Student: The target is a cyclophilin-like domain-containing protein from Fulvivirga.

Target sequence: MNTDMLTSQIKIIVGSQVFEATLYDNPTSLSLIEQMPFTVELEDYAGKEKIFHPIETLSKTGAPKGADPKVGDIMCYGPWGNIAIFYKNVGYASGLIPMGQMNDIDGFVKALASNSSATFKEDK

Starting minibinder: SLSDFTSDELIVMLLIPYIAIKALRNNKSEGAIADREAYEEIREIVRPAYKAAQKREAAARNQ

Here is the predicted structure of the unmutated complex.
């Protein structure tokens, strides 16, 4: 079975706004889920991504060589250890590890313009 | 001993029962309920070992 097809739901909270994301059931995503709940400051990267560093290092077990992120994708960039949430297409890049996707990327990016702090929590 | 495993090995030991629990979540038989509870117990045993491995590995990187 392709484990990338199995998913978990999480919430991402920016101020009073709640956003939903779906994470794949893979070692990288589970290693982030095991740190939830947490609050981080997101930064803009290159006008295409919102990024943060997780509190603890994420697992890279079974990771592909790279990925081609699409708008809304959540990925880990292995070489730096950060998480990127893409709001623009950037083309294939080596070192990207797919983790999941947000449901409302435009709303999320807009919310971050007013409050760059987000809380991640598992949707049990 | 779980202390002999790396965090990369232990996260897989957490993932497998995590997936199994979700596969059984809609099965209301007594056997399925017992299996989900056993898988949760496995995760509760493994999680502290995973956290400890992360700390050991971080400390080794800082030497």
């Amino acid at each position: 079975m392709n484990t990338d097809m199995l998913t978990s739901q999480i919430k991402i909270i920016v101020g009073s706004q709640v956003f939903e994301a779906t994470l794949y059931d893979n070692p990288t995503s589970l290693s982030l889920i095991e740190q939830m709940p947490f609050t981080v400051e997101l930064e803009d990267y290159a006008g295409k991504e919102k990024i943060f560093h997780p509190i603890e290092t994420l697992s890279k077990t079974g990771a592909p060589k790279g990925a081609d992120p699409k708008v809304g994708d959540i990925m880990c960039y292995g070489p730096w250890g950060n998480i990127a949430i893409f709001y623009k297409n950037v083309g294939y890049a080596s070192g990207l590890i797919p983790m999941g996707q947000m449901n409302d990327i435009d709303g999320f990016v807009k919310a971050l313009a007013s409050n760059s702090s987000a809380t991640f929590k598992e949707d049990k | 001993s779980l202390s002999d495993f790396t965090s990369d090995e232990l996260i897989v030991m957490l993932l497998i029962p995590y997936i199994a629990i979700k596969a059984l979540r809609n099965n209301k038989s007594e056997g399925a309920i017992a299996d989900r509870e056993a898988y949760e117990e496995i995760r509760e045993i493994v999680r502290p070992a995973y956290k400890a491995a992360q700390k050991r590995e971080a400390a080794a990187r800082n030497q």

Tutor: Every structure and binding effect we discuss is a computed prediction, with no measurement behind it.

Student: Would L14V with L15F leave binding unaffected?

Tutor: No, predicted binding drops sharply. In the starting design, the binder's first helix rests Leu14 against the target's Glu34, and Leu15 against its Asp25, Asn26, Pro27 and Leu30. The mutant has no reliable docked position. Shortening one side chain while enlarging its neighbor may spoil the fit, but their effects can't be separated. The starting design remains the parent, the best so far.

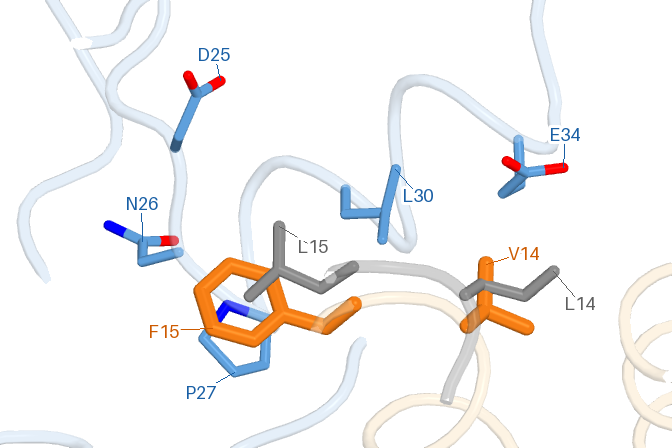
L14V and L15F near target Asp25, Asn26, Pro27, Leu30 and Glu34, with old side chains gray, new ones orange and target residues blue. Each close-up shows one of several predicted models, with close polar atoms joined by dashes; the discussion ignores those that don't recur across predictions.

Student: Is the mutant with Y18R, E37K and Q54L an improvement over the parent?

Tutor: Yes, a predicted improvement, and all three carry forward. Binder Tyr18 hydrogen-bonds to the target's Ser8 and Glu122 and lies against its Leu30. Arginine keeps the Ser8 bond and Leu30 contact while forming salt bridges with Asp25 and Glu122, so positive charge plausibly suits this acidic spot. On the second helix, Leu54 settles against target Glu56, which glutamine only grazed, and position 37 makes no lasting contact either way. No single mutation can claim the gain.

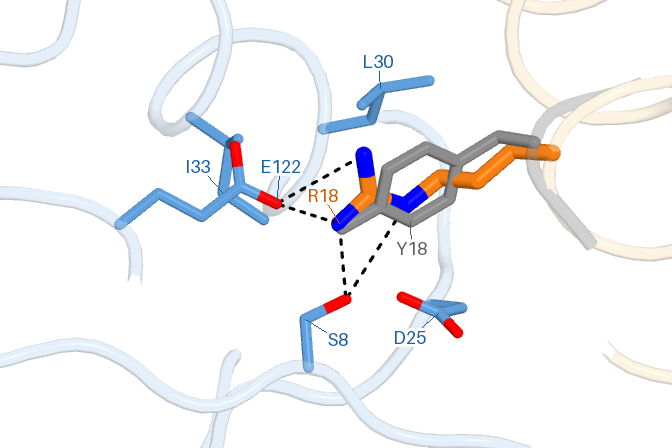
Y18R beside target Ser8, Asp25, Leu30 and Glu122.

Student: After R43Y, how well does the binder bind?

Tutor: Probably better than before, so this becomes the parent. Arg43, on the binder's second helix, has no stable hold on the target in the previous parent, whereas tyrosine hydrogen-bonds to target Glu34. Binder Lys51 also gains a salt bridge to that glutamate, though Leu14 loses touch with it. The stiffer side chain may hold its bonding group in place better.

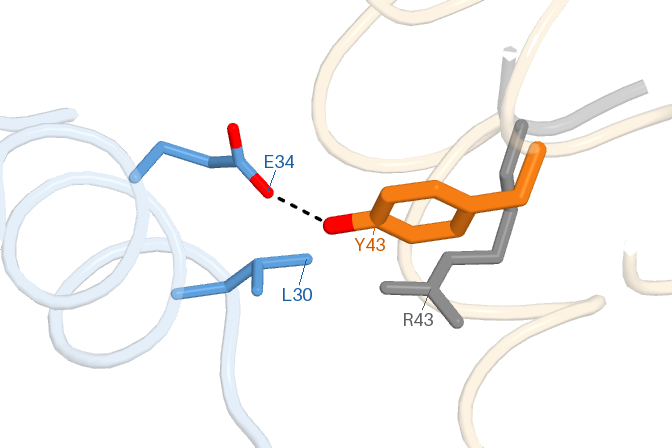
R43Y beside target Leu30 and Glu34.

Student: What's the binding verdict on Y50F?

Tutor: Unfavorable: weaker predicted binding. The binder's Tyr50 lies against target Glu34, while phenylalanine contacts Ser31 instead. Only a hydroxyl is removed, and it has no evident hydrogen bond to the target, but it may help keep the ring beside the glutamate.

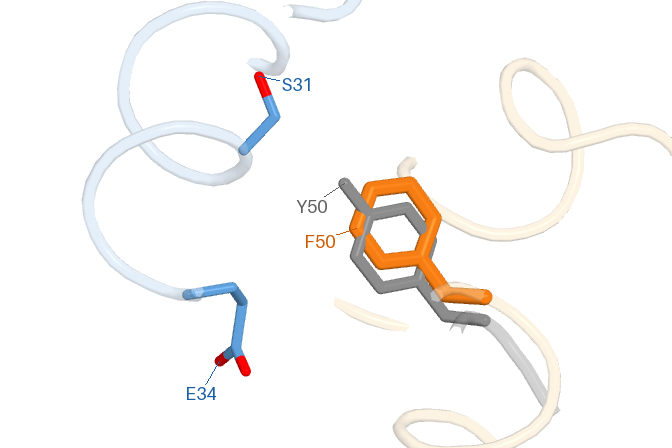
Y50F beside target Ser31 and Glu34.

Student: Is Y43W an improvement or a regression?

Tutor: A regression, by prediction. Tryptophan still touches target Glu34 but lacks the hydrogen bond made by the binder's Tyr43. That suggests the well-placed hydroxyl matters more here than a larger ring.

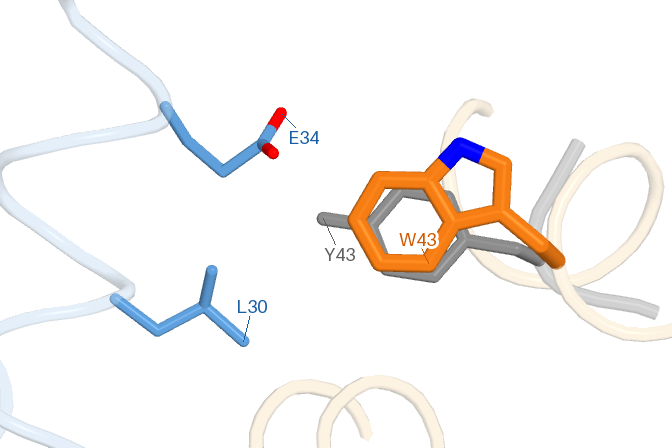
Y43W beside target Leu30 and Glu34.

Student: Is it true that D8L with I11W would leave binding unchanged?

Tutor: No, it is expected to fall steeply, with no dependable placement on the target. In the parent, binder Asp8 hydrogen-bonds to target Ser59, and Ile11 sits against Pro27, Leu30 and Ser31. Leucine can't make that bond, and tryptophan may be too bulky against the target's helix. Either could be responsible.

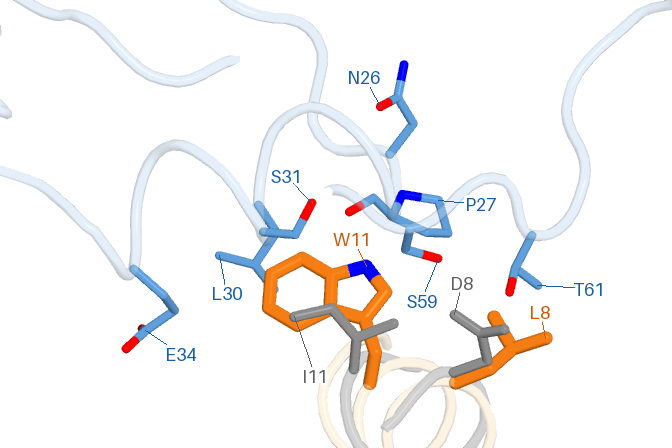
D8L and I11W laid onto the parent's pose, near target Pro27, Leu30, Ser31 and Ser59.

Student: Does I11F with R18N improve on the parent?

Tutor: No, the prediction is a big step backward, and the binding position becomes uncertain. Phenylalanine puts a ring where the binder's Ile11 fits against the target's helix. Asparagine is neutral and short, so it can't reproduce Arg18's salt bridges to target Asp25 and Glu122. Both changes could hurt.

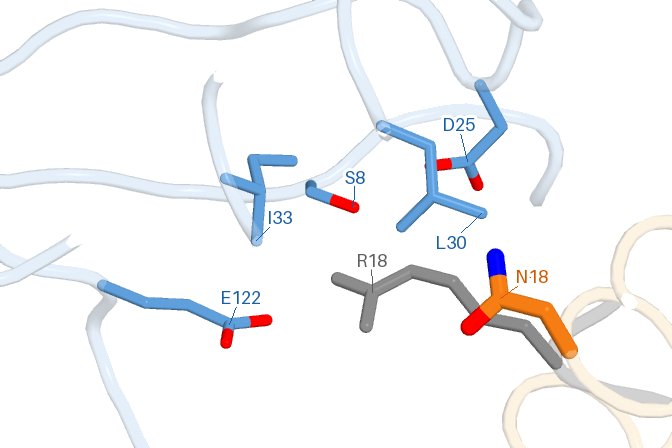
R18N laid onto the parent's pose, near target Ser8, Asp25, Leu30 and Glu122.

Student: How well does it bind after D8L, L15A and R47E?

Tutor: Probably far less well, and no convincing complex emerges. The binder gives up the side chain that bonds to target Ser59 and most of the one covering Asp25 through Pro27 and Leu30. Its Arg47, which forms a salt bridge with target Glu34, becomes an acid that would likely repel that residue. The blame can't be divided.

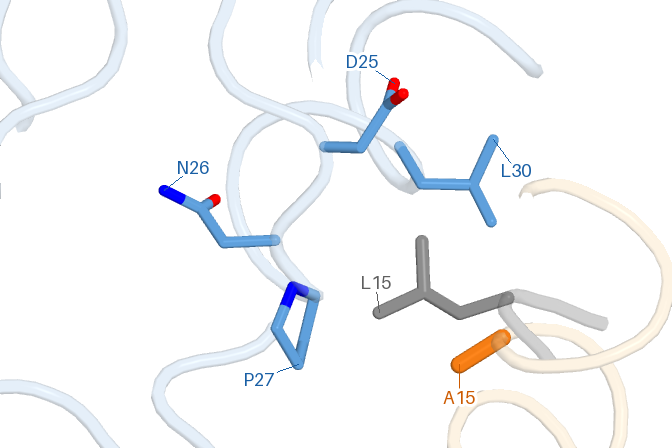
L15A laid onto the parent's pose, near target Asp25, Asn26, Pro27 and Leu30.

Student: What's the verdict on L15H, R47W and K51E?

Tutor: Strongly unfavorable: much weaker predicted binding, with no trustworthy pose. The parent's Arg47 and Lys51 both form salt bridges with target Glu34, and Lys51 also bonds to its backbone. This mutant removes both positive charges and adds a negative one, while putting a polar ring in Leu15's place. Any of these might contribute.

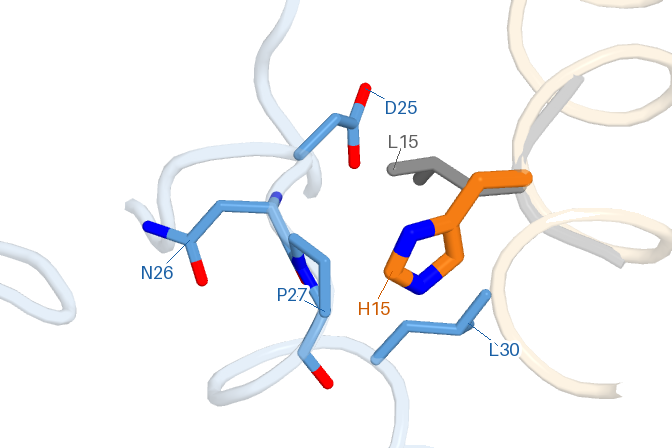
L15H laid onto the parent's pose, near target Asp25, Asn26, Pro27 and Leu30.

Student: Is L15Y alone an improvement or a regression?

Tutor: A predicted regression. Like the binder's Leu15, tyrosine contacts target Asp25, Asn26 and Pro27, but it misses Leu30. Binder Asp8 also loses its bond to Ser59, and added contacts from Lys22 and Lys51 don't make up for it. Leucine's size and shape seem to suit this patch better.

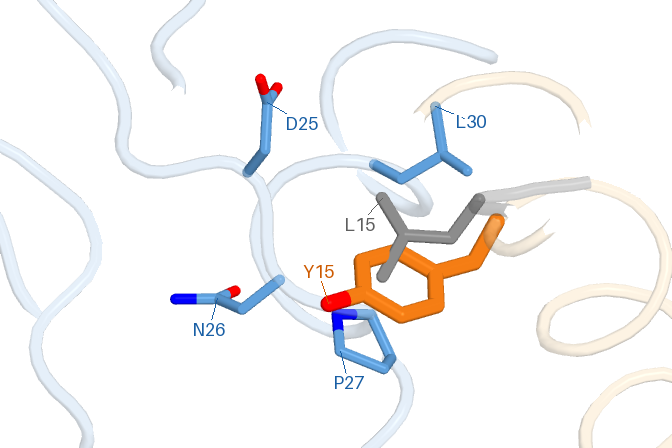
L15Y beside target Asp25, Asn26, Pro27 and Leu30.

Student: Would L54V leave binding unaffected?

Tutor: Yes, essentially unaffected in the prediction, so the parent keeps leucine. Here the binder's Leu54 only brushes target Thr57, while valine rests against Glu56. This position at the interface's edge appears to accept either.

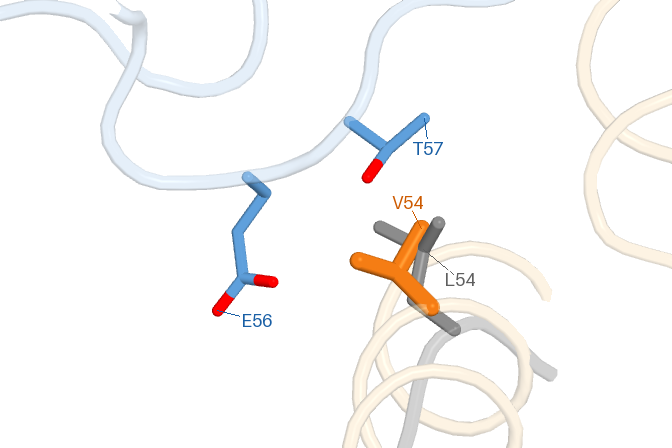
L54V beside target Glu56 and Thr57.

Student: Is the mutant with E30K, A32G and Y50I an improvement?

Tutor: No, it's a large step backward in modelled binding. Binder positions 30 and 32 have no lasting target contact before or after, though glycine could loosen their helix. Ile50 hardly reaches target Glu34, where tyrosine lay against it, and binder Lys51 loses both its salt bridge and its backbone bond there. A weakened hold on Glu34 is plausible, but the mutations aren't separated.

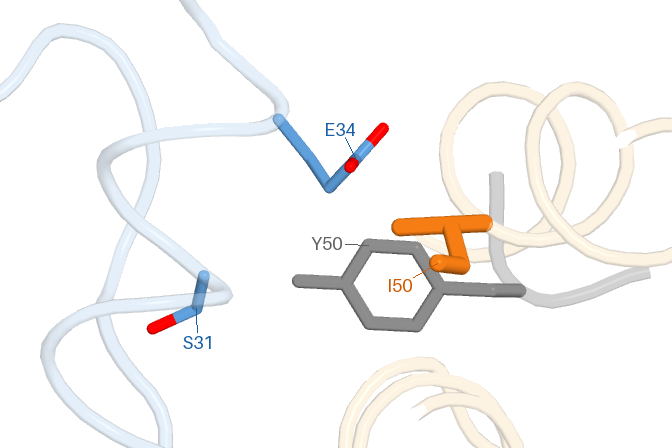
Y50I beside target Ser31 and Glu34.

Student: After D8L and L15F, how well does it bind?

Tutor: Probably much less well than before. Binder Phe15 touches the same target residues as leucine, but Leu8 merely grazes Ser59, without aspartate's hydrogen bond, and Ile11 slips off target Pro27. The lost bond, a ring that shifts the helix, or both might explain it. Touching the same residues needn't mean fitting equally well.

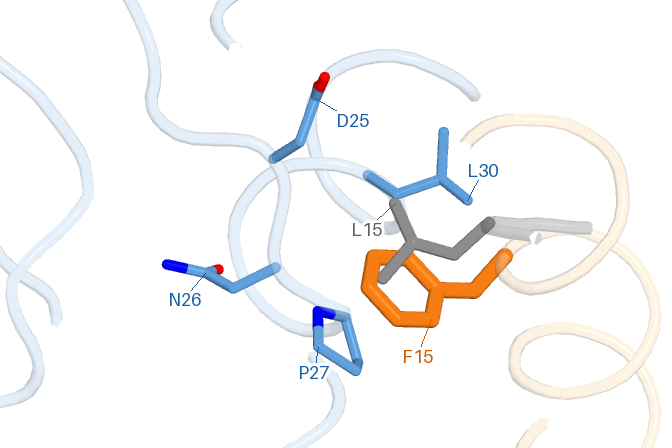
L15F beside target Asp25, Asn26, Pro27 and Leu30.

Student: What's the binding verdict on K22S with Y43W?

Tutor: Very unfavorable: far weaker computed binding. Lys22, on the binder's first helix, hydrogen-bonds to target Ser8 and the Thr7 backbone, and forms a salt bridge with Asp25. Serine only skims Leu6 and Thr7. Trp43 lies against Leu30 and Glu34, again without tyrosine's hydrogen bond. Since Y43W alone costs less, the lysine's reach and charge probably matter.

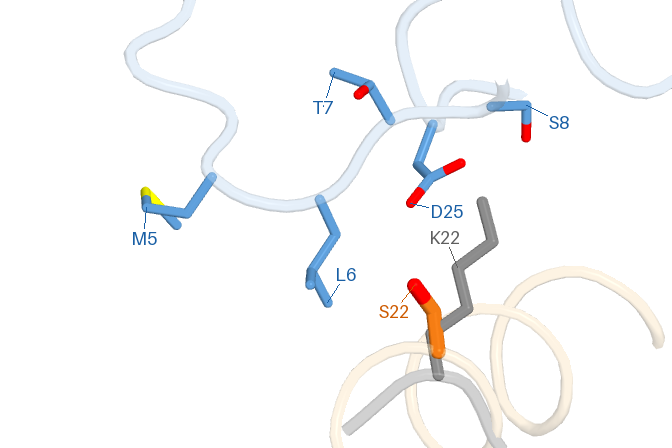
K22S beside target Leu6, Thr7, Ser8 and Asp25.

Student: Is P17L with I21A an improvement or a regression?

Tutor: A predicted improvement, and both mutations join the parent. Neither binder position steadily touches the target before or after, and Ile11 even loses contact with target Pro27, so contacts don't explain the gain. Proline disrupts a helix's backbone hydrogen bonding, while leucine and alanine favor helices. The first helix may therefore be steadier, though neither mutation is tested alone.

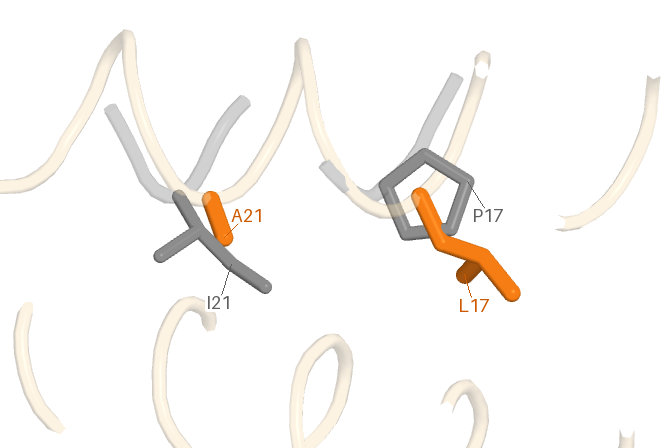
P17L and I21A, with no target residue close enough to be drawn.

Student: Would L15A, R18K and Y50S together leave binding unaffected?

Tutor: No, predicted binding falls a long way, and the binder shifts on the target. Its Ala15 keeps only Pro27 from leucine's patch. Lys18 holds target Ser8 and Asp25 but lacks arginine's contacts with Glu122 and Leu30. Ser50 scarcely reaches Glu34, and binder Tyr43 lets go of it too. Shrinking these side chains together probably leaves too little to anchor the pose.

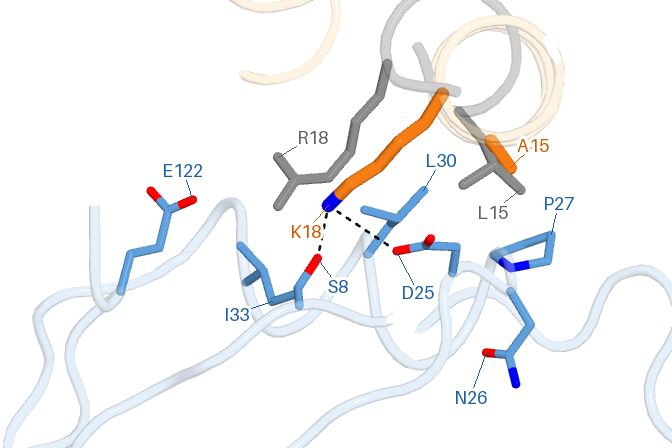
L15A and R18K near target Ser8, Asp25, Pro27, Leu30 and Glu122.

Student: Does the mutant with D8L, V12I and L15F improve on the parent?

Tutor: No, it's expected to be a major step backward. Binder Ile12 contacts target Thr61 just as valine does. Leu8 again forfeits the Ser59 bond, and Phe15 keeps Asn26 and Pro27 but loses Asp25 and Leu30. D8L with L15F also fares badly on the previous parent, so that pair is the likelier cause.

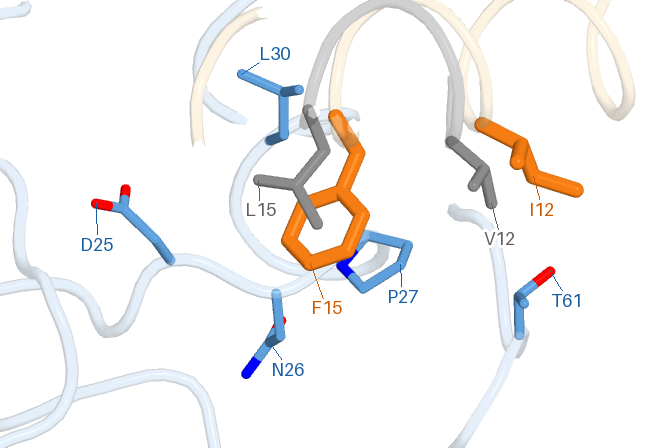
V12I and L15F near target Asp25, Asn26, Pro27, Leu30 and Thr61.

Student: After I11Q and I19W, how well does it bind?

Tutor: Probably far less well. Binder Gln11 hydrogen-bonds to target Ser59 and the Pro27 backbone but abandons isoleucine's contacts with Leu30 and Ser31. Trp19 lies against Asp25, whereas Ile19 meets Leu6. The binder also loses Asp8's bond to Ser59, Val12's contact with Thr61 and Lys51's salt bridge. The new hydrogen bonds apparently don't repay those losses, whichever mutation causes them.

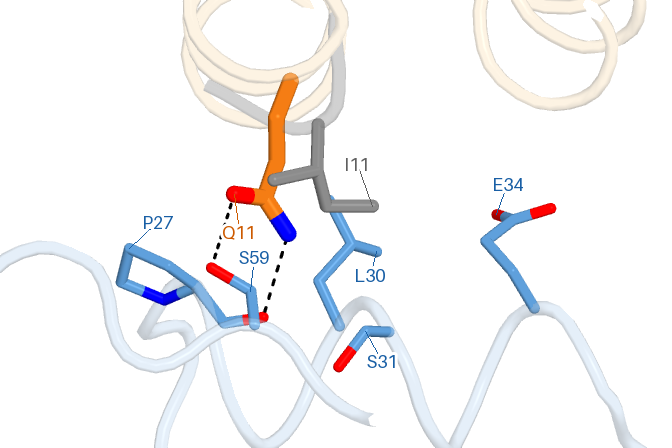
I11Q beside target Pro27, Leu30, Ser31 and Ser59.

Student: Which design is best overall?

Tutor: The current parent, carrying P17L, Y18R, I21A, E37K, R43Y and Q54L. It is predicted to bind far better than the starting design, with a confidently modelled interface.

Final sequence: SLSDFTSDELIVMLLILRIAAKALRNNKSEGAIADRKAYEEIYEIVRPAYKAALKREAAARNQ

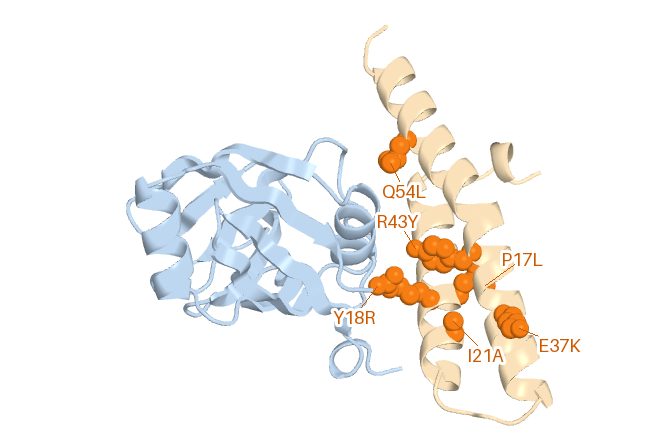
The whole final complex, with the target pale blue, the binder pale orange and side chains that differ from the start as orange spheres.

Student: What does this target want from a binder?

Tutor: On the binder's first helix, the predictions favor medium-sized aliphatic side chains, Ile11 and Leu15, against the target surface around Pro27, Leu30 and Ser31. Long, positive Arg18 and Lys22 serve the target's Ser8 and Asp25, with arginine also reaching Glu122, while Asp8 bonds to Ser59. Leu17 and Ala21 are favored together, perhaps for helix stability.

On the second helix, they favor surrounding target Glu34 with a hydrogen bond from Tyr43, a ring from Tyr50 and positive charge from Arg47 and Lys51. Binder position 54 takes leucine or valine.

The clearest things to avoid, each tested alone, are tyrosine at binder position 15, tryptophan at 43 and phenylalanine at 50. Combined mutations also argue, less directly, against bulky or polar replacements at 11, other swaps at 15, leucine at 8, shorter side chains at 18, 22 and 50, and acids facing the target's Glu34.